# Mutating a nanobody against a DUF2442 domain-containing protein

Target, a DUF2442 domain-containing protein from Pseudomonadota: MREVVHVRRFEKLGAYRLKLQFTDGLAGEWDFSTLASDPRPVTAPFRDPAYFDKVFLDFGALTWPNGFDWSPEALHADMAAAGVLKFETAAA

Starting nanobody, numbered sequentially along the chain: QLQLVESGGGLVQAGGSLRLSCTASGSVYVAGWFRQGPGKEREFVAVIYWESGITYYVDSVKGRFTISRDNAKNTLYLQMNSLKSEDTAVYYCAALSLDDENKPYWGKGTRVTVSS

Predicted complex (target, then binder):
Amino acid sequence: MREVVHVRRFEKLGAYRLKLQFTDGLAGEWDFSTLASDPRPVTAPFRDPAYFDKVFLDFGALTWPNGFDWSPEALHADMAAAGVLKFETAAA
Amino acid sequence: QLQLVESGGGLVQAGGSLRLSCTASGSVYVAGWFRQGPGKEREFVAVIYWESGITYYVDSVKGRFTISRDNAKNTLYLQMNSLKSEDTAVYYCAALSLDDENKPYWGKGTRVTVSS
């Protein structure tokens, strides 16, 4: 069985914050507000929080309309390192 | 239904080492260790994907703790080195079964006390 982690679902919490659930059953909240101050041209639209709210899932990756995306494995690793992951059921 | 039994907790001096074990009664998809210190919420320590062996750790334990598993014994391990008083907690084994990936199972916990 392939053990490649993806974002299964997310919930918008406002102000650049998402609750994420991964395909391995781990879940947590993450603050993406650093995107608003990221100097790269591809991240410039994130200065507007309404642009952040256009996030969708594409093949299990958080994706935005200009093609910017976030590797689900990298996101999972960052959240694990921060200690915010926990096991939750989908109905939690 | 997956049963998880932890062992290996105890009293150890700061700088010492301890190895925790957790034996599972059935198929494991992903398993890990969580801990709850005095007056704190349960927190993530480490997780391992059973088939691939890919691991993730909280930063505070990286370089000191190693999660592993033995497929033949269906057993999860946590090798804890360079222990600090902050590591004092009840350590819980947790896992998702291949049969029910939506319901985590938990052990009863094993106590680790690190004295200074």
């Amino acid at each position: 069985m392939r053990e490649v982690v993806h974002v299964r679902r997310f919930e918008k919490l406002g102000a650049y914050r998402l609750k994420l659930q991964f395909t391995d059953g781990l879940a947590g909240e993450w603050d993406f507000s650093t995107l608003a101050s990221d100097p790269r041209p591809v991240t410039a639209p994130f200065r507007d929080p309404a642009y952040f709210d256009k996030v969708f899932l594409d093949f299990g990756a958080l994706t935005w309309p200009n093609g910017f995306d976030w590797s689900p494995e990298a996101l999972h690793a960052d959240m694990a390192a921060a200690g915010v992951l926990k096991f939750e059921t989908a109905a939690a | 239904q997956l049963q998880l039994v932890e062992s290996g907790g105890g009293l150890v001096q700061a700088g010492g080492s301890l190895r925790l074990s957790c034996t599972a009664s059935g198929s494991v998809y992903v398993a890990g260790w969580f801990r709850q210190g005095p007056g704190k919420e349960r927190e993530f320590v480490a997780v391992i994907y059973w088939e691939s062996g890919i691991t993730y750790y909280v930063d505070s334990v990286k370089g000191r703790f190693t999660i592993s598993r033995d497929n033949a014994k269906n057993t999860l391990y946590l090798q804890m080195n360079s222990l600090k008083s902050e590591d004092t907690a009840v350590y819980y084994c947790a896992a998702l079964s291949l049969d029910d990936e939506n319901k985590p199972y938990w052990g009863k916990g094993t106590r680790v006390t690190v004295s200074s």

All structures and binding effects described here were predicted by a model, and none was measured experimentally.

1. Y56K with N102P ranked lower than the starting design, which remained the reference. Binder Tyr56 had rested on His76, Ala77 and Ala80 of a target helix; lysine gained a hydrogen bond to His76 but lost Ala77. Binder position 102 only grazed the target in either form. A charged, flexible chain may have suited the alanine-rich patch less well, although the proline could also have contributed.

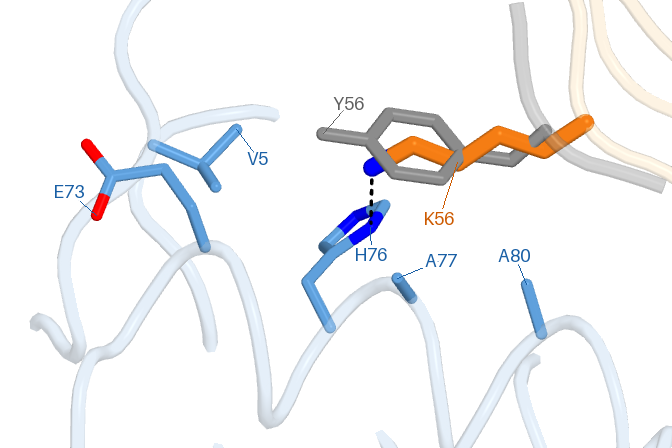
Y56K beside target His76, Ala77 and Ala80, with the old side chain in gray, the new one in orange and target residues in blue. Only one of the repeated predictions is pictured each time, with dashes for its possible hydrogen bonds; some don't hold up in repeat predictions, and the text doesn't count them.

2. Y56L with E101R was a better predicted binder and became the reference. Leucine kept only target Ala80 from the tyrosine's contacts, and binder Arg101 hardly reached the target. Elsewhere, binder Tyr49 gained a hydrogen bond to target His76, and binder Ile54 settled against target Arg2 and Glu3. These indirect gains may explain the improvement, which could not be assigned to either mutation.

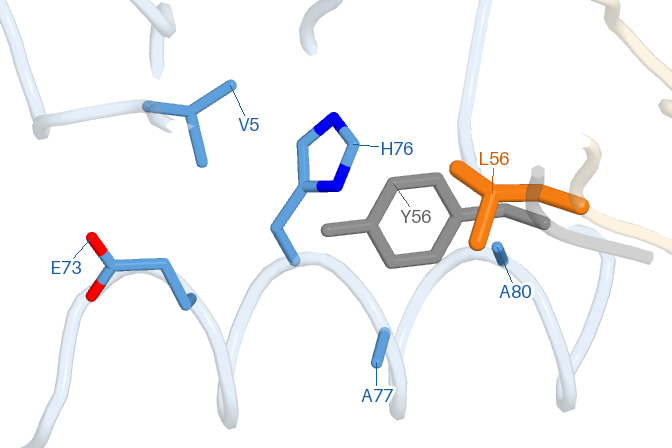
Y56L next to target Glu73, His76, Ala77 and Ala80.

3. The variant carrying Y49K and S52Y was expected to be a much weaker binder. Binder Tyr49 had lain against target Glu3 and Asp24 and hydrogen-bonded to Asp24 and His76; lysine held only Asp24, with a salt bridge. At binder position 52, a hydrogen bond to target Glu3 gave way to one with Arg2. A single charge pair was probably a poor substitute for a ring that linked several parts of the target, and losing Glu3 may have added to the cost.

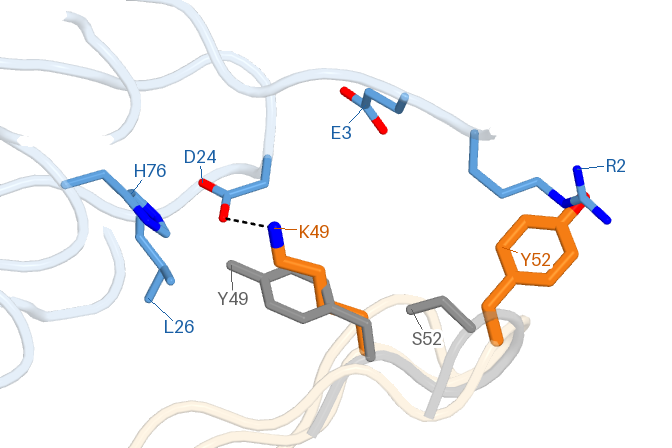
Y49K and S52Y among target Arg2, Glu3, Asp24 and His76.

4. Y29L and L96G together ranked far lower than the reference. Binder Leu96 had covered target Gly25 and Phe87, whereas glycine, lacking a side chain, scarcely met Phe87. Binder residue 29 moved from target Asp24 to Met1. The nanobody also shifted on the target, and its Ile54 left target Arg2 and Glu3, suggesting that one or both original side chains helped hold it in place.

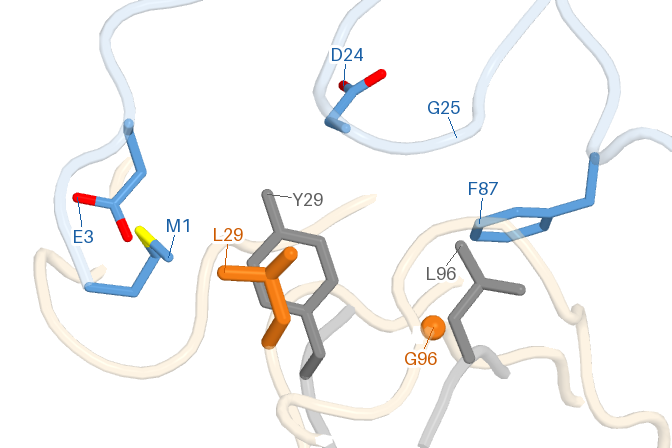
Y29L and L96G with target Met1, Asp24, Gly25 and Phe87.

5. Combining I54D with L56Y gave a poorer predicted binder. The restored tyrosine regained target His76 and Ala77, but aspartate traded the isoleucine's packing on target Met1, Arg2 and Glu3 for a hydrogen bond to the Glu3 backbone. Binder Ser52 lost its own bond to that glutamate. Placing one acid beside another while removing nonpolar surface was a plausible cause.

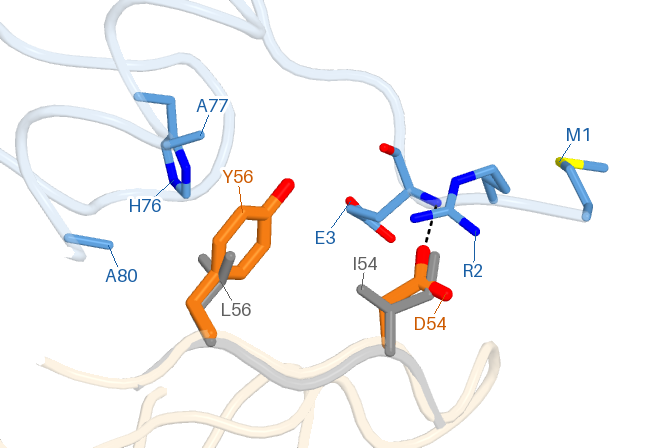
I54D and L56Y with target Met1, Arg2, Glu3, His76, Ala77 and Ala80.

6. V30L with R101D ranked about level with the reference and was not kept. The longer leucine retained target Phe87 and reached Leu26. Binder Asp101 made no lasting contact where arginine had made very little, and binder Tyr49 lost its hydrogen bond to target His76. The gain and loss may have cancelled, or both may have been minor.

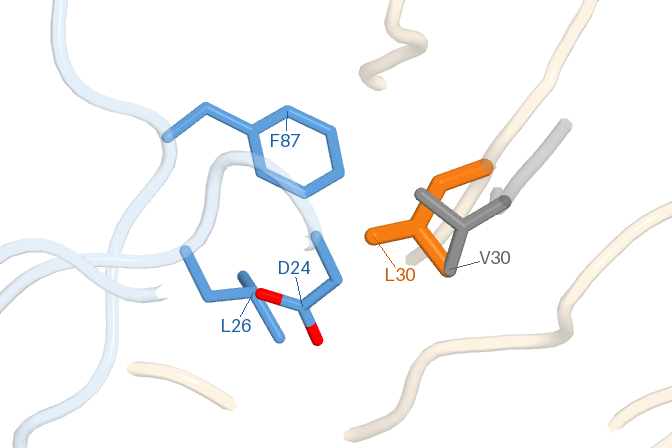
V30L near target Asp24, Leu26 and Phe87.

7. I54F with N102E left predicted binding essentially unchanged, and the reference stood. Phenylalanine covered target Met1, Arg2 and Glu3 as isoleucine had, suggesting room for nonpolar side chains of different sizes. Binder Asn102 had hydrogen-bonded to target Arg8 and leaned on Ala90; glutamate only brushed target Glu88 and Ala90, at no evident net cost.

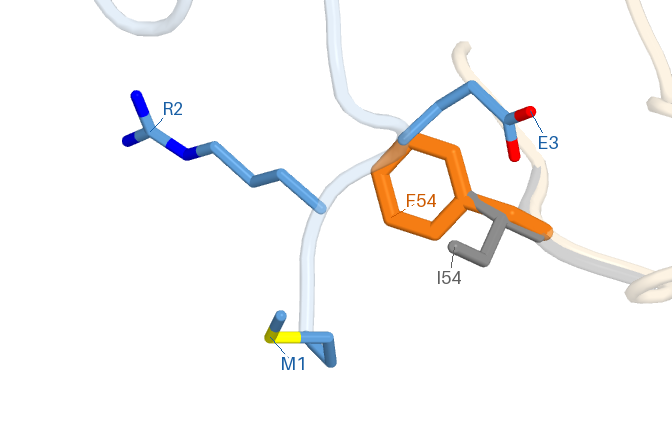
I54F against target Met1, Arg2 and Glu3.

8. With V28I, L56Y and N102W, the nanobody was expected to be a stronger binder, and all three mutations were carried forward. Binder Trp102 spread over target Arg8, Gln21, Thr23, Gly25 and Ala90, and formed a backbone-to-backbone hydrogen bond with Ala90. Binder Tyr56 recovered its helix contacts and bonded to the backbone of target Glu3, while binder Ile28 stayed off the interface. The two broad aromatic side chains probably supplied the gain, though their shares were not separated.

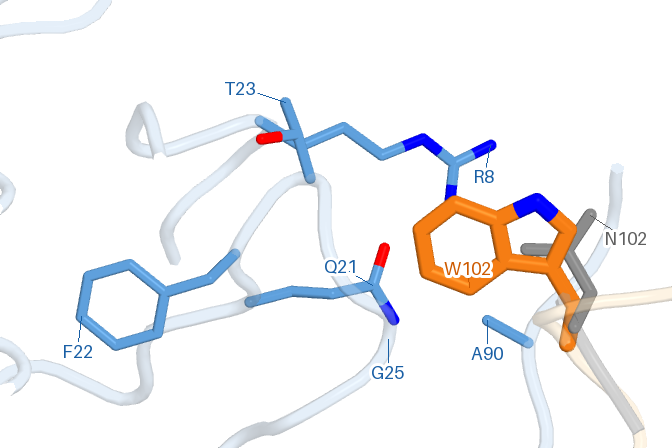
N102W with target Arg8, Gln21, Thr23, Gly25 and Ala90.

9. I54D, W102L and P104T made a far poorer predicted binder than the new reference. Leucine kept almost none of the tryptophan's footprint. Binder Pro104 had lain along target Phe87, Glu88 and Thr89, of which threonine retained only Phe87. With aspartate at 54, binder Ser52 and Tyr56 both lost their hydrogen bonds to target Glu3. Three patches thinned at once, so no single mutation could be blamed.

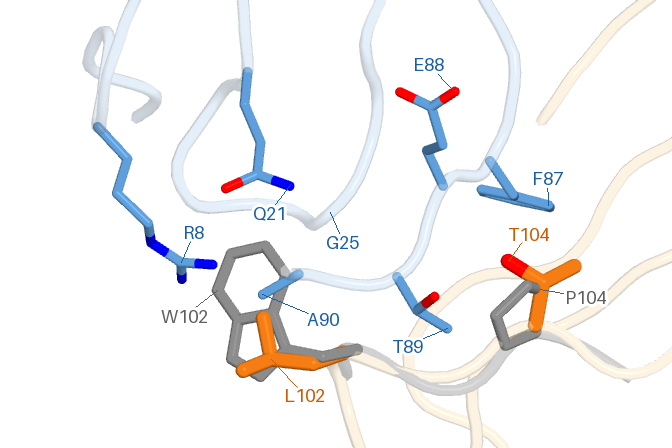
W102L and P104T with target Arg8, Gln21, Phe87, Glu88 and Thr89.

10. The Y56R, A95T and L96M variant ranked lower. Arginine kept the target helix contacts and hydrogen-bonded to His76, but gave up the tyrosine's link to target Glu3. Binder Met96 met target Gly25 and Phe87 as leucine had, and binder position 95 remained marginal. The lost link was the most visible explanation, although subtler effects of the other two mutations were possible.

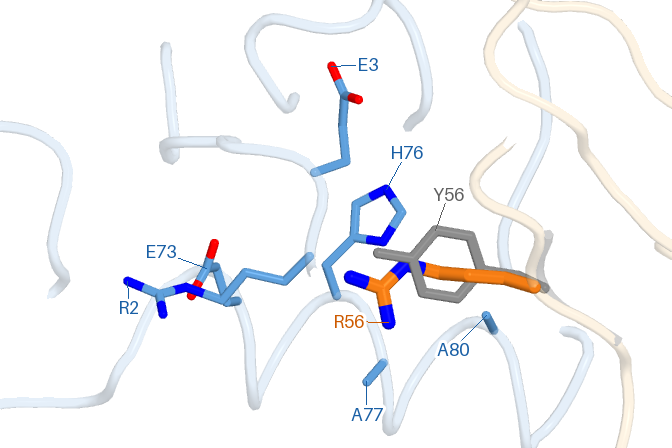
Y56R amid target Glu3, His76, Ala77 and Ala80.

11. I54V with L98V ranked higher, and this variant became the reference. The smaller valine at 54 still covered target Met1, Arg2 and Glu3, and binder position 98 had no stable contact before or after. New packing appeared elsewhere: binder Tyr56 on target Arg2, binder Arg101 on target Asp24, and binder Trp102 on target Ala92. The mutated residues' own contacts did not explain the gain; the surrounding loops may have seated more closely.

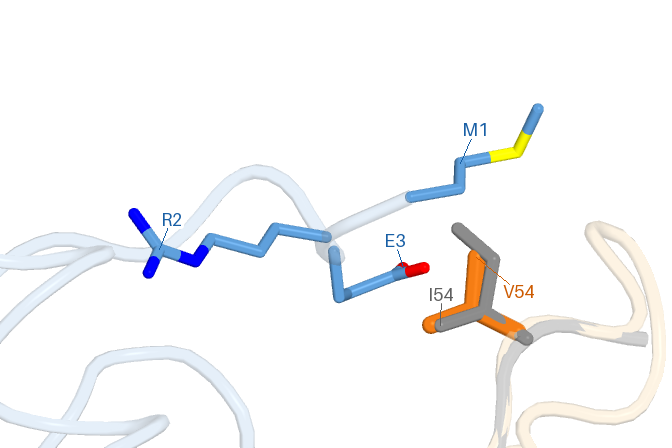
I54V beside target Met1, Arg2 and Glu3.

12. Introducing Y49R, R101K and W102F was expected to give a much weaker binder. Binder Arg49 formed salt bridges with target Asp24 and Glu73 but lost Glu3 and His76. Binder Lys101 lacked the arginine's hydrogen bond to the backbone of target Thr23, and the smaller ring at 102 no longer reached target Thr23, Ala90 or Ala92. As in variant 3, new charge pairs apparently did not make up for the lost packing and hydrogen bonds.

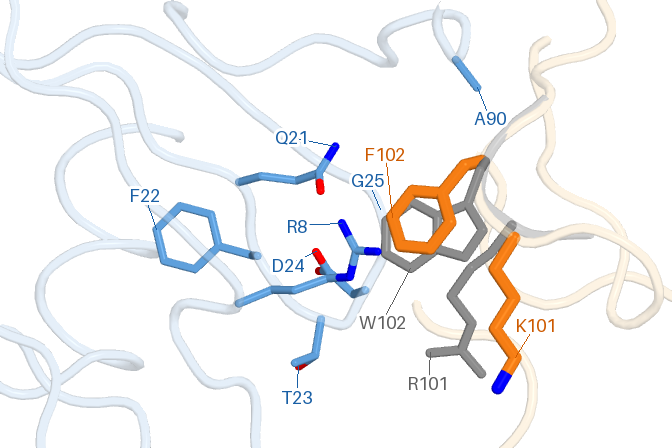
W102F and R101K with target Arg8, Gln21, Thr23, Asp24 and Ala90.

13. G32K with A94I ranked far lower. The nanobody could not be placed reliably on the target, so the new contacts were unknown. In the reference, binder Ala94 sat against target Phe87 and binder Gly32 lay at its edge. Larger side chains there may have filled the space that the target's ring needed.

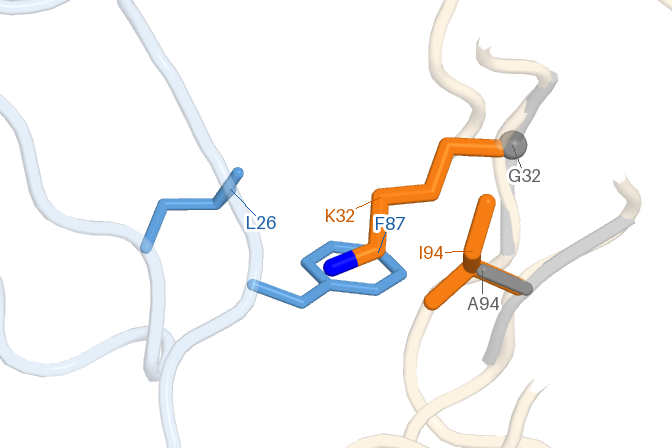
G32K and A94I, laid onto the reference pose, near target Leu26 and Phe87.

14. The combination of V54I, W102D and P104V was a much poorer predicted binder. Binder Asp102 replaced the tryptophan's wide contact with a salt bridge to target Arg8, and binder Val104 lost target Glu88 and Thr89. Binder Ile54 only skimmed target Arg2 and Glu3, and binder Tyr49 and Ser52 each lost a hydrogen bond. Because earlier references had carried Ile54, the other two mutations seemed the likelier causes.

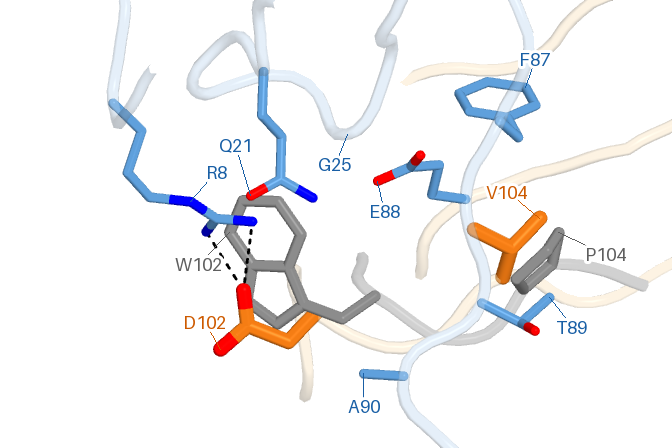
W102D and P104V with target Arg8, Gln21, Phe87, Glu88 and Thr89.

15. V54T paired with W102D ranked lower than the reference. Threonine gained a hydrogen bond to target Glu3 but lost Met1. Aspartate again paired with target Arg8 and this time kept Ala90, yet left the rest of the tryptophan's patch uncovered. That surface appeared to reward broad coverage more than a matching charge.

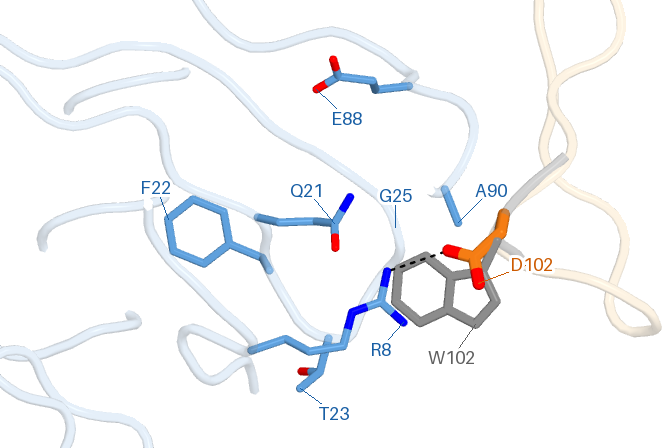
W102D facing target Arg8, Gln21, Thr23 and Ala90.

16. W102D with P104V was expected to be a far weaker binder. The two positions kept only target Arg8 and Phe87, respectively. Binder Val47 also left target Phe87, and binder Arg101 left target Thr23 and Asp24. The large drop in variant 14 therefore did not require V54I. The milder drop in variant 15 suggested that losing the proline carried its own cost, perhaps because its rigid ring shaped the binder loop.

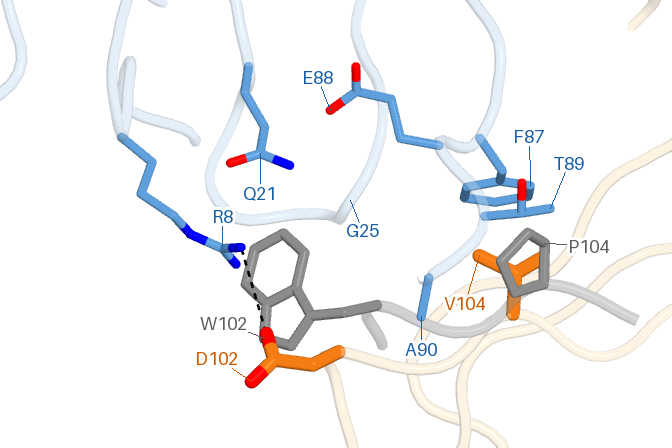
W102D and P104V near target Arg8, Gly25, Phe87, Thr89 and Ala90.

17. Y49H and V54H produced a far poorer predicted binder. Binder His49 preserved the hydrogen bond to target Asp24 but missed Glu3 and His76, probably because it was shorter than tyrosine. Binder His54 lay on target Val4 instead of the first three residues, and binder Ser52 lost its bond to target Glu3. Either mutation could have loosened the hold on the target's N-terminus.

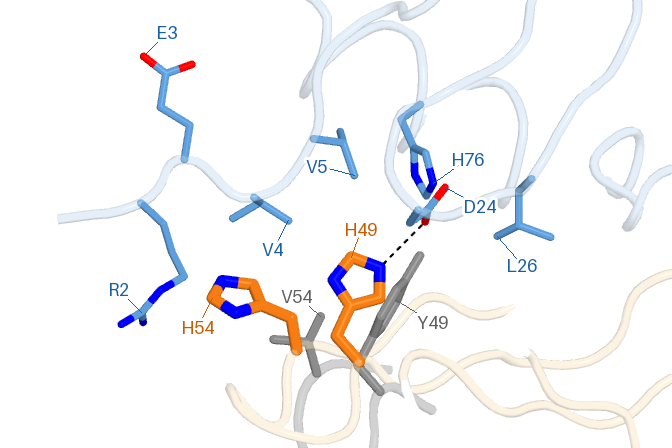
Y49H and V54H with target Glu3, Val4, Asp24 and His76.

18. The variant with L96W, W102Q and P104W ranked far lower. No dependable arrangement of the complex emerged, leaving no new contacts to compare. Binder Leu96 and Pro104 had both bordered target Phe87, so two tryptophans may have crowded it, while glutamine removed the aromatic surface at binder position 102.

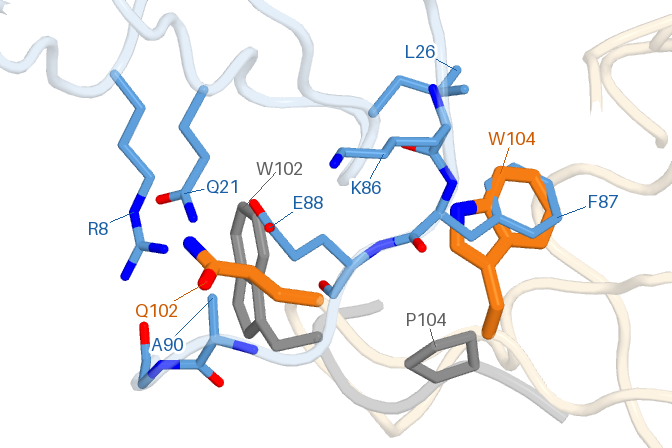
W102Q and P104W, laid onto the reference pose, with target Arg8, Gln21, Phe87 and Ala90.

The best design overall was variant 11, which ranked far higher than the start and had a confidently predicted interface. It carried V28I, I54V, L98V, E101R and N102W, with position 56 returned to tyrosine.

Final nanobody: QLQLVESGGGLVQAGGSLRLSCTASGSIYVAGWFRQGPGKEREFVAVIYWESGVTYYVDSVKGRFTISRDNAKNTLYLQMNSLKSEDTAVYYCAALSVDDRWKPYWGKGTRVTVSS

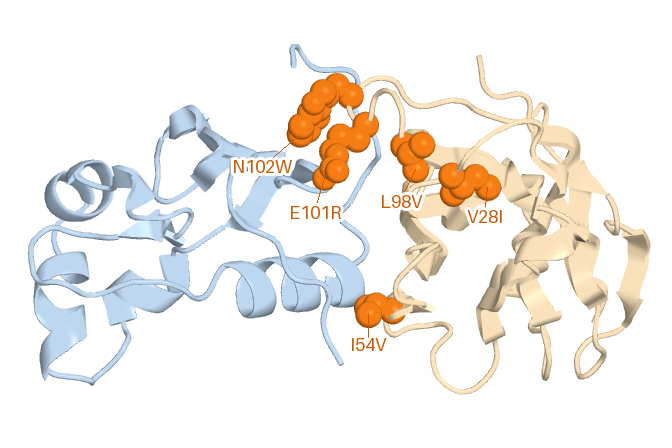
The final complex, with the target in pale blue, the binder in pale orange and side chains that differ from the start as orange spheres.

The predictions favored a nonpolar cradle for target Phe87, formed by binder Val30, Phe34, Val47, Ala94, Leu96 and Pro104, with positions 32 and 94 kept small. Binder Phe44, Val58 and Asp59 contacted the target between Ala80 and Leu85 but were never varied.

They also favored three aromatic binder residues that each spanned separate parts of the target: Tyr49 across target Glu3, Asp24 and His76; Tyr56 between the target's N-terminus and helix; and Trp102 across its strands and C-terminal tail. Leucine at 56 was workable in an earlier reference. In support, the binder did best with a nonpolar residue such as valine at 54, Ser52 bonded to target Glu3, and Arg101 bonded to the backbone of target Thr23.

Predicted binding fell in variants that replaced binder Tyr49, Trp102 or Pro104, put aspartate at 54 or a positive charge at 56, or stripped or heavily enlarged the side chains around target Phe87. Since every variant combined mutations, these preferences remained inferences, but they consistently favored broad, well-fitted packing over salt bridges gained at its expense.